# An antibody Fv against a MerR family regulator

The surface covered by this antibody Fv lay on a MerR family transcriptional regulator from Lactobacillaceae. It was mostly helical, with aromatic and aliphatic side chains set among arginines and glutamates. All structures and effects on binding described here were computed, and none was measured.

Target sequence: MMNIAQVSEKFDITKETLRYWERSGLLPTIPRNESGYRDYGEYELNWIFFIQAMRKAGVSIEALVEFVELYRLKTDTRAAQKQLLVEQRDKLEQQKREIEKTLNYLNYKLDNFENHVLNYEIEKLHYKIDKKDQ

Starting design: VH: EVQLVQSGAEVKKPGASVKVSCKASGYTFTDHAIHWVRQAPGQGLEWIGGILPLIGLTIYRRKFQGRVTMTADTSTSTVYMELSSLRSEDTAVYYCAREQEDALRYWGQGTLVTVSS VL: DVQVTQSPSSLSASVGDRVTITCRSSQSFTDGDTYSEFSWYLHKPGKAPQLLIYETSKRASGVPDRFSGSGSGTDFTLTISSLQPEDFATYYCMQMGYRTNTFGQGTKVEIK

Computed backbone of the complex, before any changes:
Amino acid sequence: MMNIAQVSEKFDITKETLRYWERSGLLPTIPRNESGYRDYGEYELNWIFFIQAMRKAGVSIEALVEFVELYRLKTDTRAAQKQLLVEQRDKLEQQKREIEKTLNYLNYKLDNFENHVLNYEIEKLHYKIDKKDQ
Amino acid sequence: EVQLVQSGAEVKKPGASVKVSCKASGYTFTDHAIHWVRQAPGQGLEWIGGILPLIGLTIYRRKFQGRVTMTADTSTSTVYMELSSLRSEDTAVYYCAREQEDALRYWGQGTLVTVSS
Amino acid sequence: DVQVTQSPSSLSASVGDRVTITCRSSQSFTDGDTYSEFSWYLHKPGKAPQLLIYETSKRASGVPDRFSGSGSGTDFTLTISSLQPEDFATYYCMQMGYRTNTFGQGTKVEIK
Repeated sequence: MMNIAQVSEKFDITKETLRYWERSGLLPTIPRNESGYRDYGEYELNWIFFIQAMRKAGVSIEALVEFVELYRLKTDTRAAQKQLLVEQRDKLEQQKREIEKTLNYLNYKLDNFENHVLNYEIEKLHYKIDKKDQ
Repeated sequence: EVQLVQSGAEVKKPGASVKVSCKASGYTFTDHAIHWVRQAPGQGLEWIGGILPLIGLTIYRRKFQGRVTMTADTSTSTVYMELSSLRSEDTAVYYCAREQEDALRYWGQGTLVTVSS
Repeated sequence: DVQVTQSPSSLSASVGDRVTITCRSSQSFTDGDTYSEFSWYLHKPGKAPQLLIYETSKRASGVPDRFSGSGSGTDFTLTISSLQPEDFATYYCMQMGYRTNTFGQGTKVEIK
């Protein structure tokens, strides 16, 4: 069991953010101890970890709010929950592919820099290369 | 020192929209939610909604759901509240306020919005 | 939505008087599915509201110790132990709860 200050330090999330996440419904209601202070158990810590991990993975706040709302429903929403996660994974895979394409293009340009630049300048701009000190 | 500086007074016609700004300084802008509260003439304080700038997470009073939009611009440390489909009953002083420890600790100076035909 | 009923709506008092203002919430902290905190504000015409009490009984920085808050469940009280000239204002309670925040309707404290 941890208090809010310990949770804040453990996850590197401000106490104000943790309070607002609870109030907005992004976290479950946190139990209070006999003194009235928030008392985080394993269940609450697992939720904080999940939210933080999904945000770090690039899942949008809108998708996260929808996922949490589905989880809070009393009916079986496991199929909808899985579909939401599949959609987010597919978005991330597409972004990864686009980054890889850009990186491959840059590597090609770098590997062929002198040859490509000189050929383009000669052919397209009618640029004459005399002695060069490259 | 924490400061919240709001945009100037507005005069609008019924059916229009108004967008009020709240520029924050003196703290890490993304670490605290900003709320909006209004007071109509002769009336008490009325909470409208709030936003956590870090992730754009909003909560709105049900009465305003569908008419209010709150946004945050982290590059300028500014929160905006837009209220659409204005009615004469929306005439009020609008305050922004920064949340701390589940209370509204720091307040802007207020922005008078007048809706008249 | 949560309703917060504040009483009295107004009162007249003299400097030095003890003043008590109450708020009652339609929603209790003891409901295990709800989150709630209670605060008190002072508001004078032409000025922004000022936080007096947060977390039911904690005084905000710079607030004189004549102001105190108490309460539990649905019933909350602001007490001014000895009213001063600068204390004539309108007072509001607010409940900050699950997805909604609610002000009481206010109590105007006037000089007798």

Binder residues carry the label HC (heavy chain) or LC (light chain), and unlabelled residues belong to the target. Numbering is sequential along each chain. Each variant was built from and compared with the template, meaning the best design at that point.

## Tyr20 and the heavy chain

The change HC A33M made the modelled interaction far weaker. In CDR-H1, HC Ala33 had rested against Tyr20, on a target helix. The methionine variant could not be placed reliably, so its contacts were unknown, but the space beside the ring may have been too small for a long side chain. Alanine was kept.

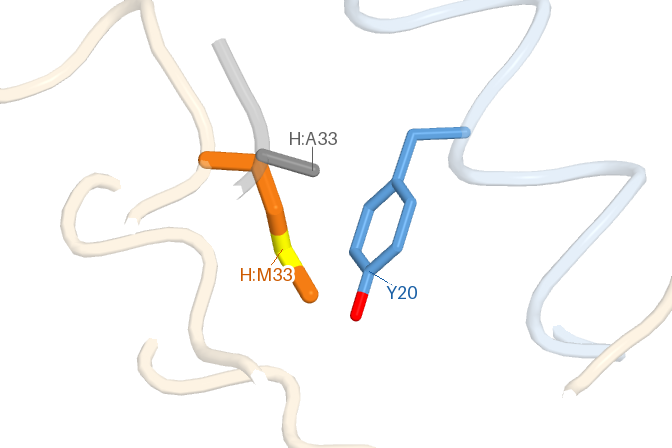
HC A33M beside Tyr20, with the old side chain in gray, the new one in orange and the target in blue. The close-ups each come from a single predicted structure, whose polar contacts are dashed; the text goes by what most predictions agree on, which may be fewer bonds.

## Around Arg23 and Arg38

With LC Y35R, the score was essentially unchanged, and the template stayed. LC Tyr35, in CDR-L1, had touched Glu22, Arg23 and Arg32 and hydrogen-bonded to Arg38. Arginine kept only the contact with Arg32, bringing two positive charges together, and LC Arg99 lost its salt bridge to Glu69. The contacts did not explain why this cost so little.

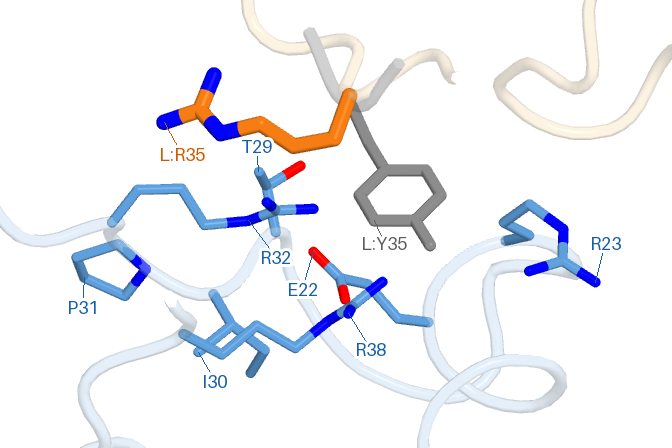
LC Y35R with target residues including Glu22, Arg23, Arg32 and Arg38.

HC I59F was superior by the score and became the template. HC Ile59, in CDR-H2, had lain against Tyr20 and Ser24, and phenylalanine reached Arg23 as well. Elsewhere, HC Ile51 gained a backbone hydrogen bond to Tyr20, while LC Tyr35 lost its contacts with Arg23 and Arg38. The broad ring probably covered this face of the helix more fully.

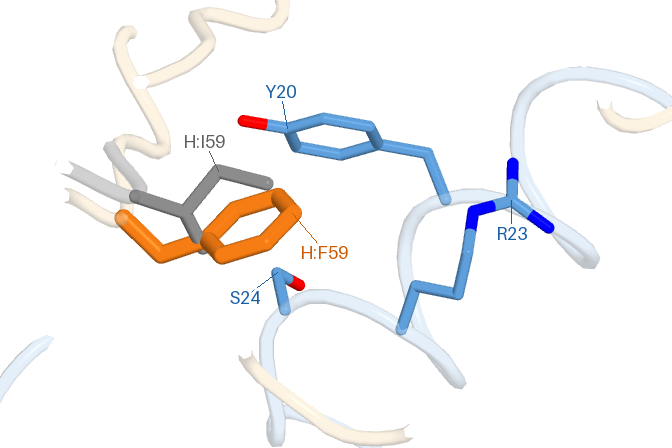
HC I59F with Tyr20, Arg23 and Ser24.

The modelled interaction grew stronger with HC D102E, which was carried forward. In CDR-H3, HC Asp102 had formed salt bridges with Arg23 and Arg38. Glutamate preserved both and also packed against Arg19 and Arg23, although HC Phe59 lost touch with Arg23. The extra methylene plausibly let the same charge sit more snugly among the arginines.

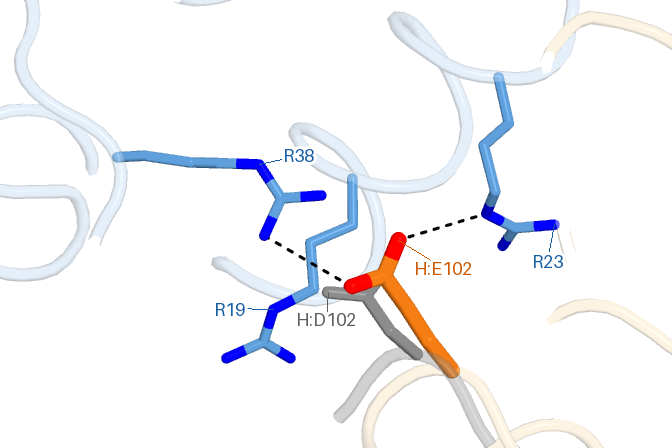
HC D102E with Arg19, Arg23 and Arg38.

HC E99Q proved inferior by the score and was dropped. HC Glu99, also in CDR-H3, had paired with Arg23 while lying near the like charge of Glu16. Glutamine only grazed Glu16 and Tyr20. Losing the salt bridge apparently outweighed any relief from repulsion, even though HC Glu102 gained a bridge to Arg19 and LC Met96 a backbone hydrogen bond to Arg23.

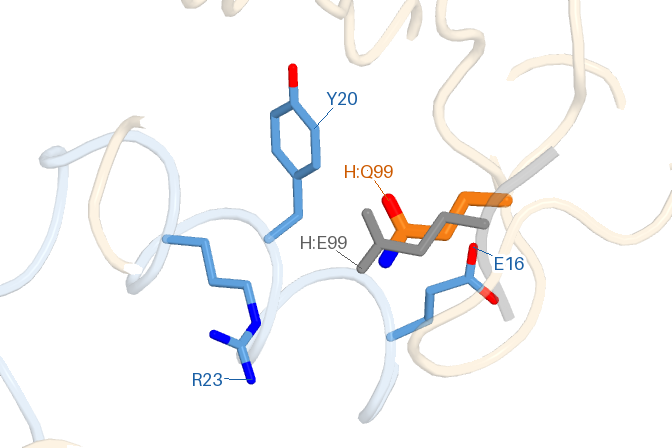
HC E99Q with Glu16, Tyr20 and Arg23.

## CDR-H2 beside Tyr20

HC L52Y was far inferior by the score, so leucine stayed. HC Leu52 had sat against Tyr20, whereas the tyrosine variant yielded no dependable model of the complex. A rigid ring with a polar tip may have been the wrong shape for this spot.

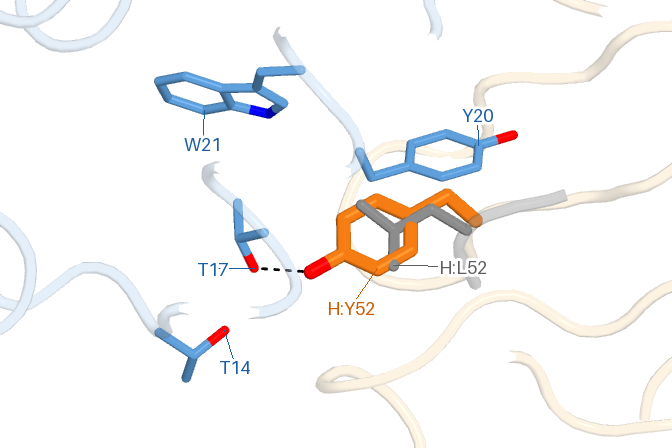
HC L52Y with Thr14, Thr17, Tyr20 and Trp21.

## CDR-L3 facing Glu69 and Arg72

LC Y98P weakened the modelled interaction and was set aside. LC Tyr98 had contacted Gly25 and Arg72 and, in this template, hydrogen-bonded to Glu69 and Arg72. Proline merely brushed Arg23 and Thr29. Its neighbour LC Arg99 also lost its packing against Ser24 and came near the like charge of Arg72. Proline lacks tyrosine's reach and hydroxyl, and it may also have reshaped the loop.

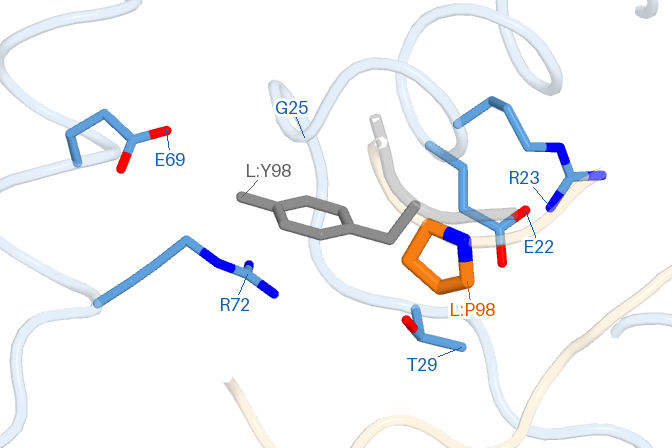
LC Y98P with target residues including Arg23, Gly25, Thr29, Glu69 and Arg72.

LC R99K came out about level with the template and was not adopted. Lysine preserved the backbone-to-backbone hydrogen bond with Arg23, the packing against Ser24 and the salt bridge to Glu69. It gave up arginine's contact with Gly25 and its hydrogen bond to the Ser24 backbone. Either long, positive side chain seemed adequate.

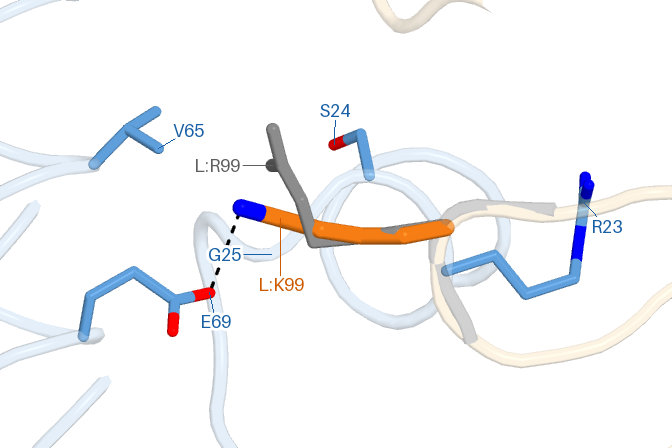
LC R99K with Arg23, Ser24, Gly25, Val65 and Glu69.

## Along the helix from Thr17 to Arg23

The modelled interaction became much weaker with HC E102W, and glutamate was retained. HC Glu102 had bridged to Arg23 and Arg38 and leaned on Arg19, but no trustworthy arrangement emerged for the variant. Tryptophan removed the charge and added considerable bulk, and either could have been responsible.

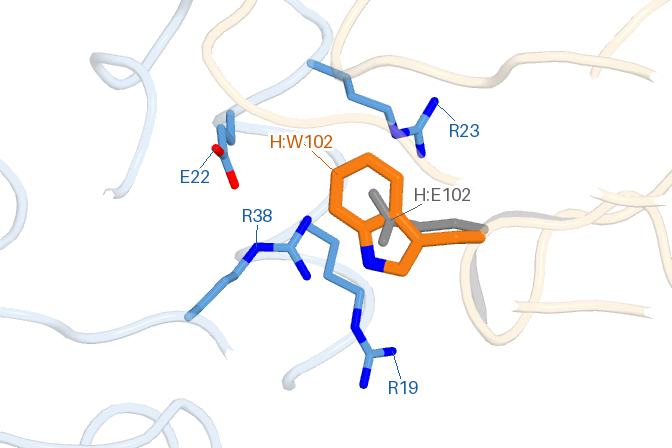
HC E102W laid onto the earlier design's pose, with Arg19, Glu22, Arg23 and Arg38.

By the score, HC L52I was far inferior, and it was discarded. Where leucine had met Tyr20, its isomer left the placement of the binder uncertain. Isoleucine matches leucine in size and hydrophobicity but branches nearer the backbone. Together with the tyrosine result, this suggested that the position depended on leucine's particular shape.

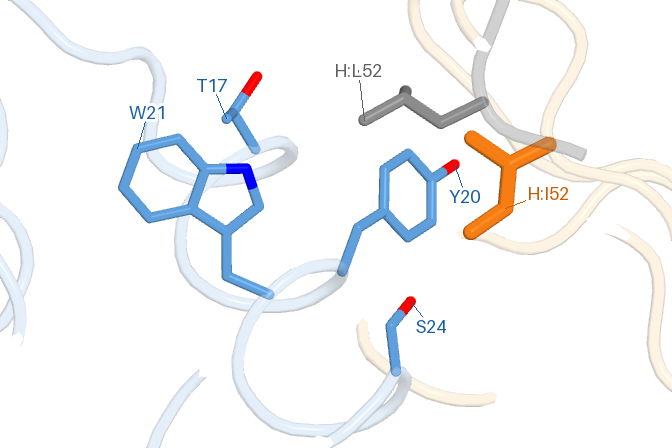
HC L52I with Thr17, Tyr20, Trp21 and Ser24.

## CDR-L3 and CDR-L1

LC M96Q gave a weaker modelled interaction, so methionine remained. Both side chains at this CDR-L3 position lay against Arg23, leaving the contacts with no explanation to offer. A nonpolar side chain may simply have suited the aliphatic part of the arginine better than an amide did.

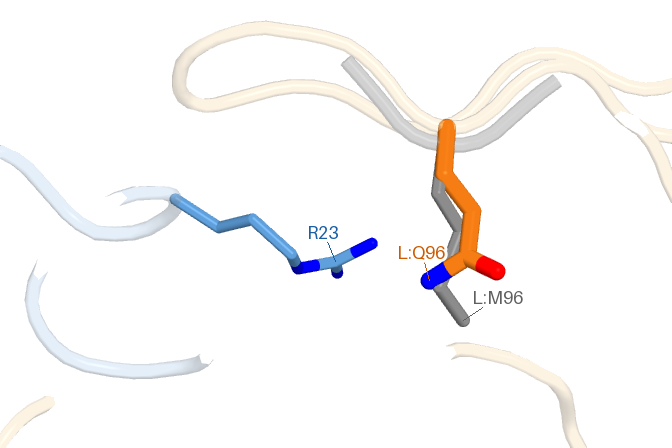
LC M96Q with Arg23.

LC S36Q made no clear difference to the score and was not taken up. Neither serine nor the longer glutamine held a lasting contact with the target from this CDR-L1 position.

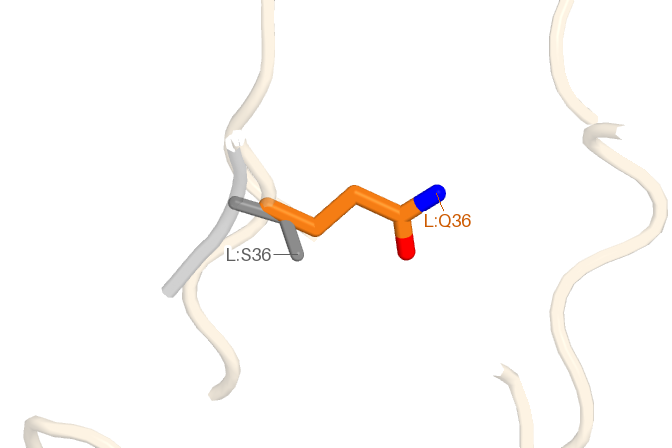
LC S36Q, with no target residue close enough to be drawn.

## CDR-H2 at Tyr20 and Trp21

HC I55D strengthened the modelled interaction, and this variant became the template. HC Ile55 had touched Trp21, Arg55 and Ile61 in the starting design, but by now it met only Ile61. Aspartate kept that contact and added a hydrogen bond to Trp21, while LC Tyr98 lost its contact with Gly25. The new bond probably explained the gain, since tryptophan, though largely hydrophobic, has a ring NH that can donate to a carboxylate.

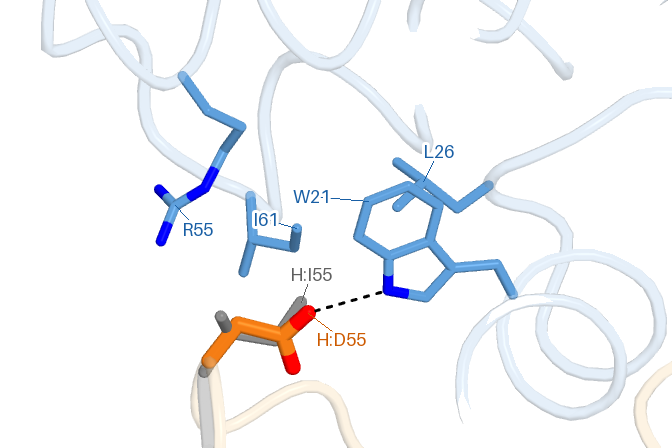
HC I55D with Trp21, Leu26, Arg55 and Ile61.

HC I51V was roughly equivalent by the score, and isoleucine stayed. Both residues hydrogen-bonded to Tyr20 through the backbone, which presumably made the loss of a side-chain carbon unimportant.

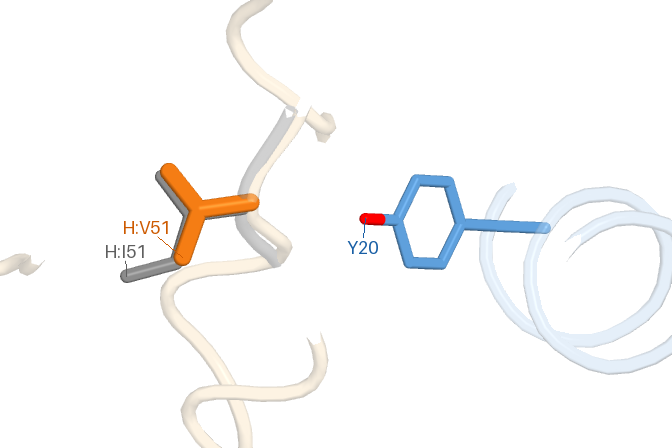
HC I51V with Tyr20.

## The loop at Arg32

LC Y35F left the modelled interaction about as strong as before and was not kept. In this template LC Tyr35 only skimmed Arg32. Phenylalanine settled against it, and LC Tyr98 regained contact with Gly25. As arginine had also been tolerated here earlier, the position appeared to contribute little.

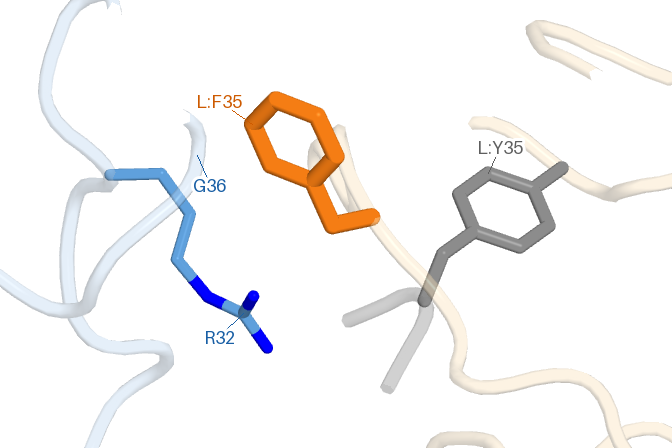
LC Y35F with Arg32 and Gly36.

## The interface as a whole

The best design combined HC I59F, HC D102E and HC I55D. It was far superior to the starting design by the score, and its interface was predicted with moderate confidence.

Final design: VH: EVQLVQSGAEVKKPGASVKVSCKASGYTFTDHAIHWVRQAPGQGLEWIGGILPLDGLTFYRRKFQGRVTMTADTSTSTVYMELSSLRSEDTAVYYCAREQEEALRYWGQGTLVTVSS VL: DVQVTQSPSSLSASVGDRVTITCRSSQSFTDGDTYSEFSWYLHKPGKAPQLLIYETSKRASGVPDRFSGSGSGTDFTLTISSLQPEDFATYYCMQMGYRTNTFGQGTKVEIK

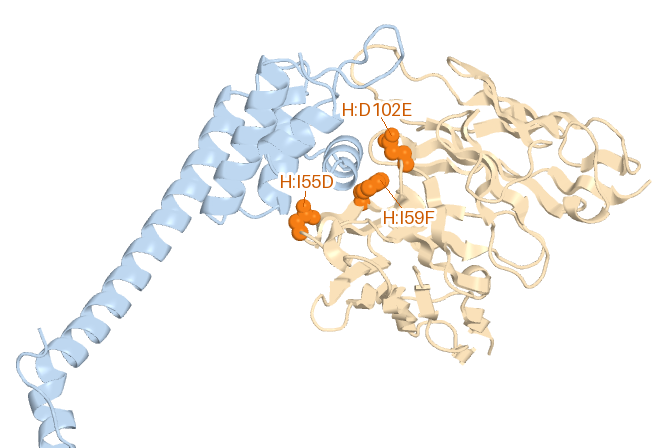
The whole final complex, with the target in pale blue, the binder in pale orange and the side chains from HC I55D, I59F and D102E as orange spheres.

The predictions favored a binder that fitted closely around Tyr20 and met the nearby arginines with negative charge. At Tyr20, that meant a small alanine at HC 33, leucine at HC 52 and an aromatic ring at HC 59. Glutamates at HC 99 and HC 102 paired with Arg23, the latter also with Arg38, while aspartate at HC 55 offered Trp21 a hydrogen bond. On the light chain, the predictions preferred methionine at LC 96 and tyrosine at LC 98, and accepted arginine or lysine at LC 99. LC 35, LC 36 and HC 51 tolerated the changes tried.

The changes to avoid, according to the predictions, were chiefly added bulk at HC 33, a different shape at HC 52 and a large, uncharged ring at HC 102. Less severe, but still unfavorable, were removing the charge at HC 99, a polar amide at LC 96 and proline at LC 98.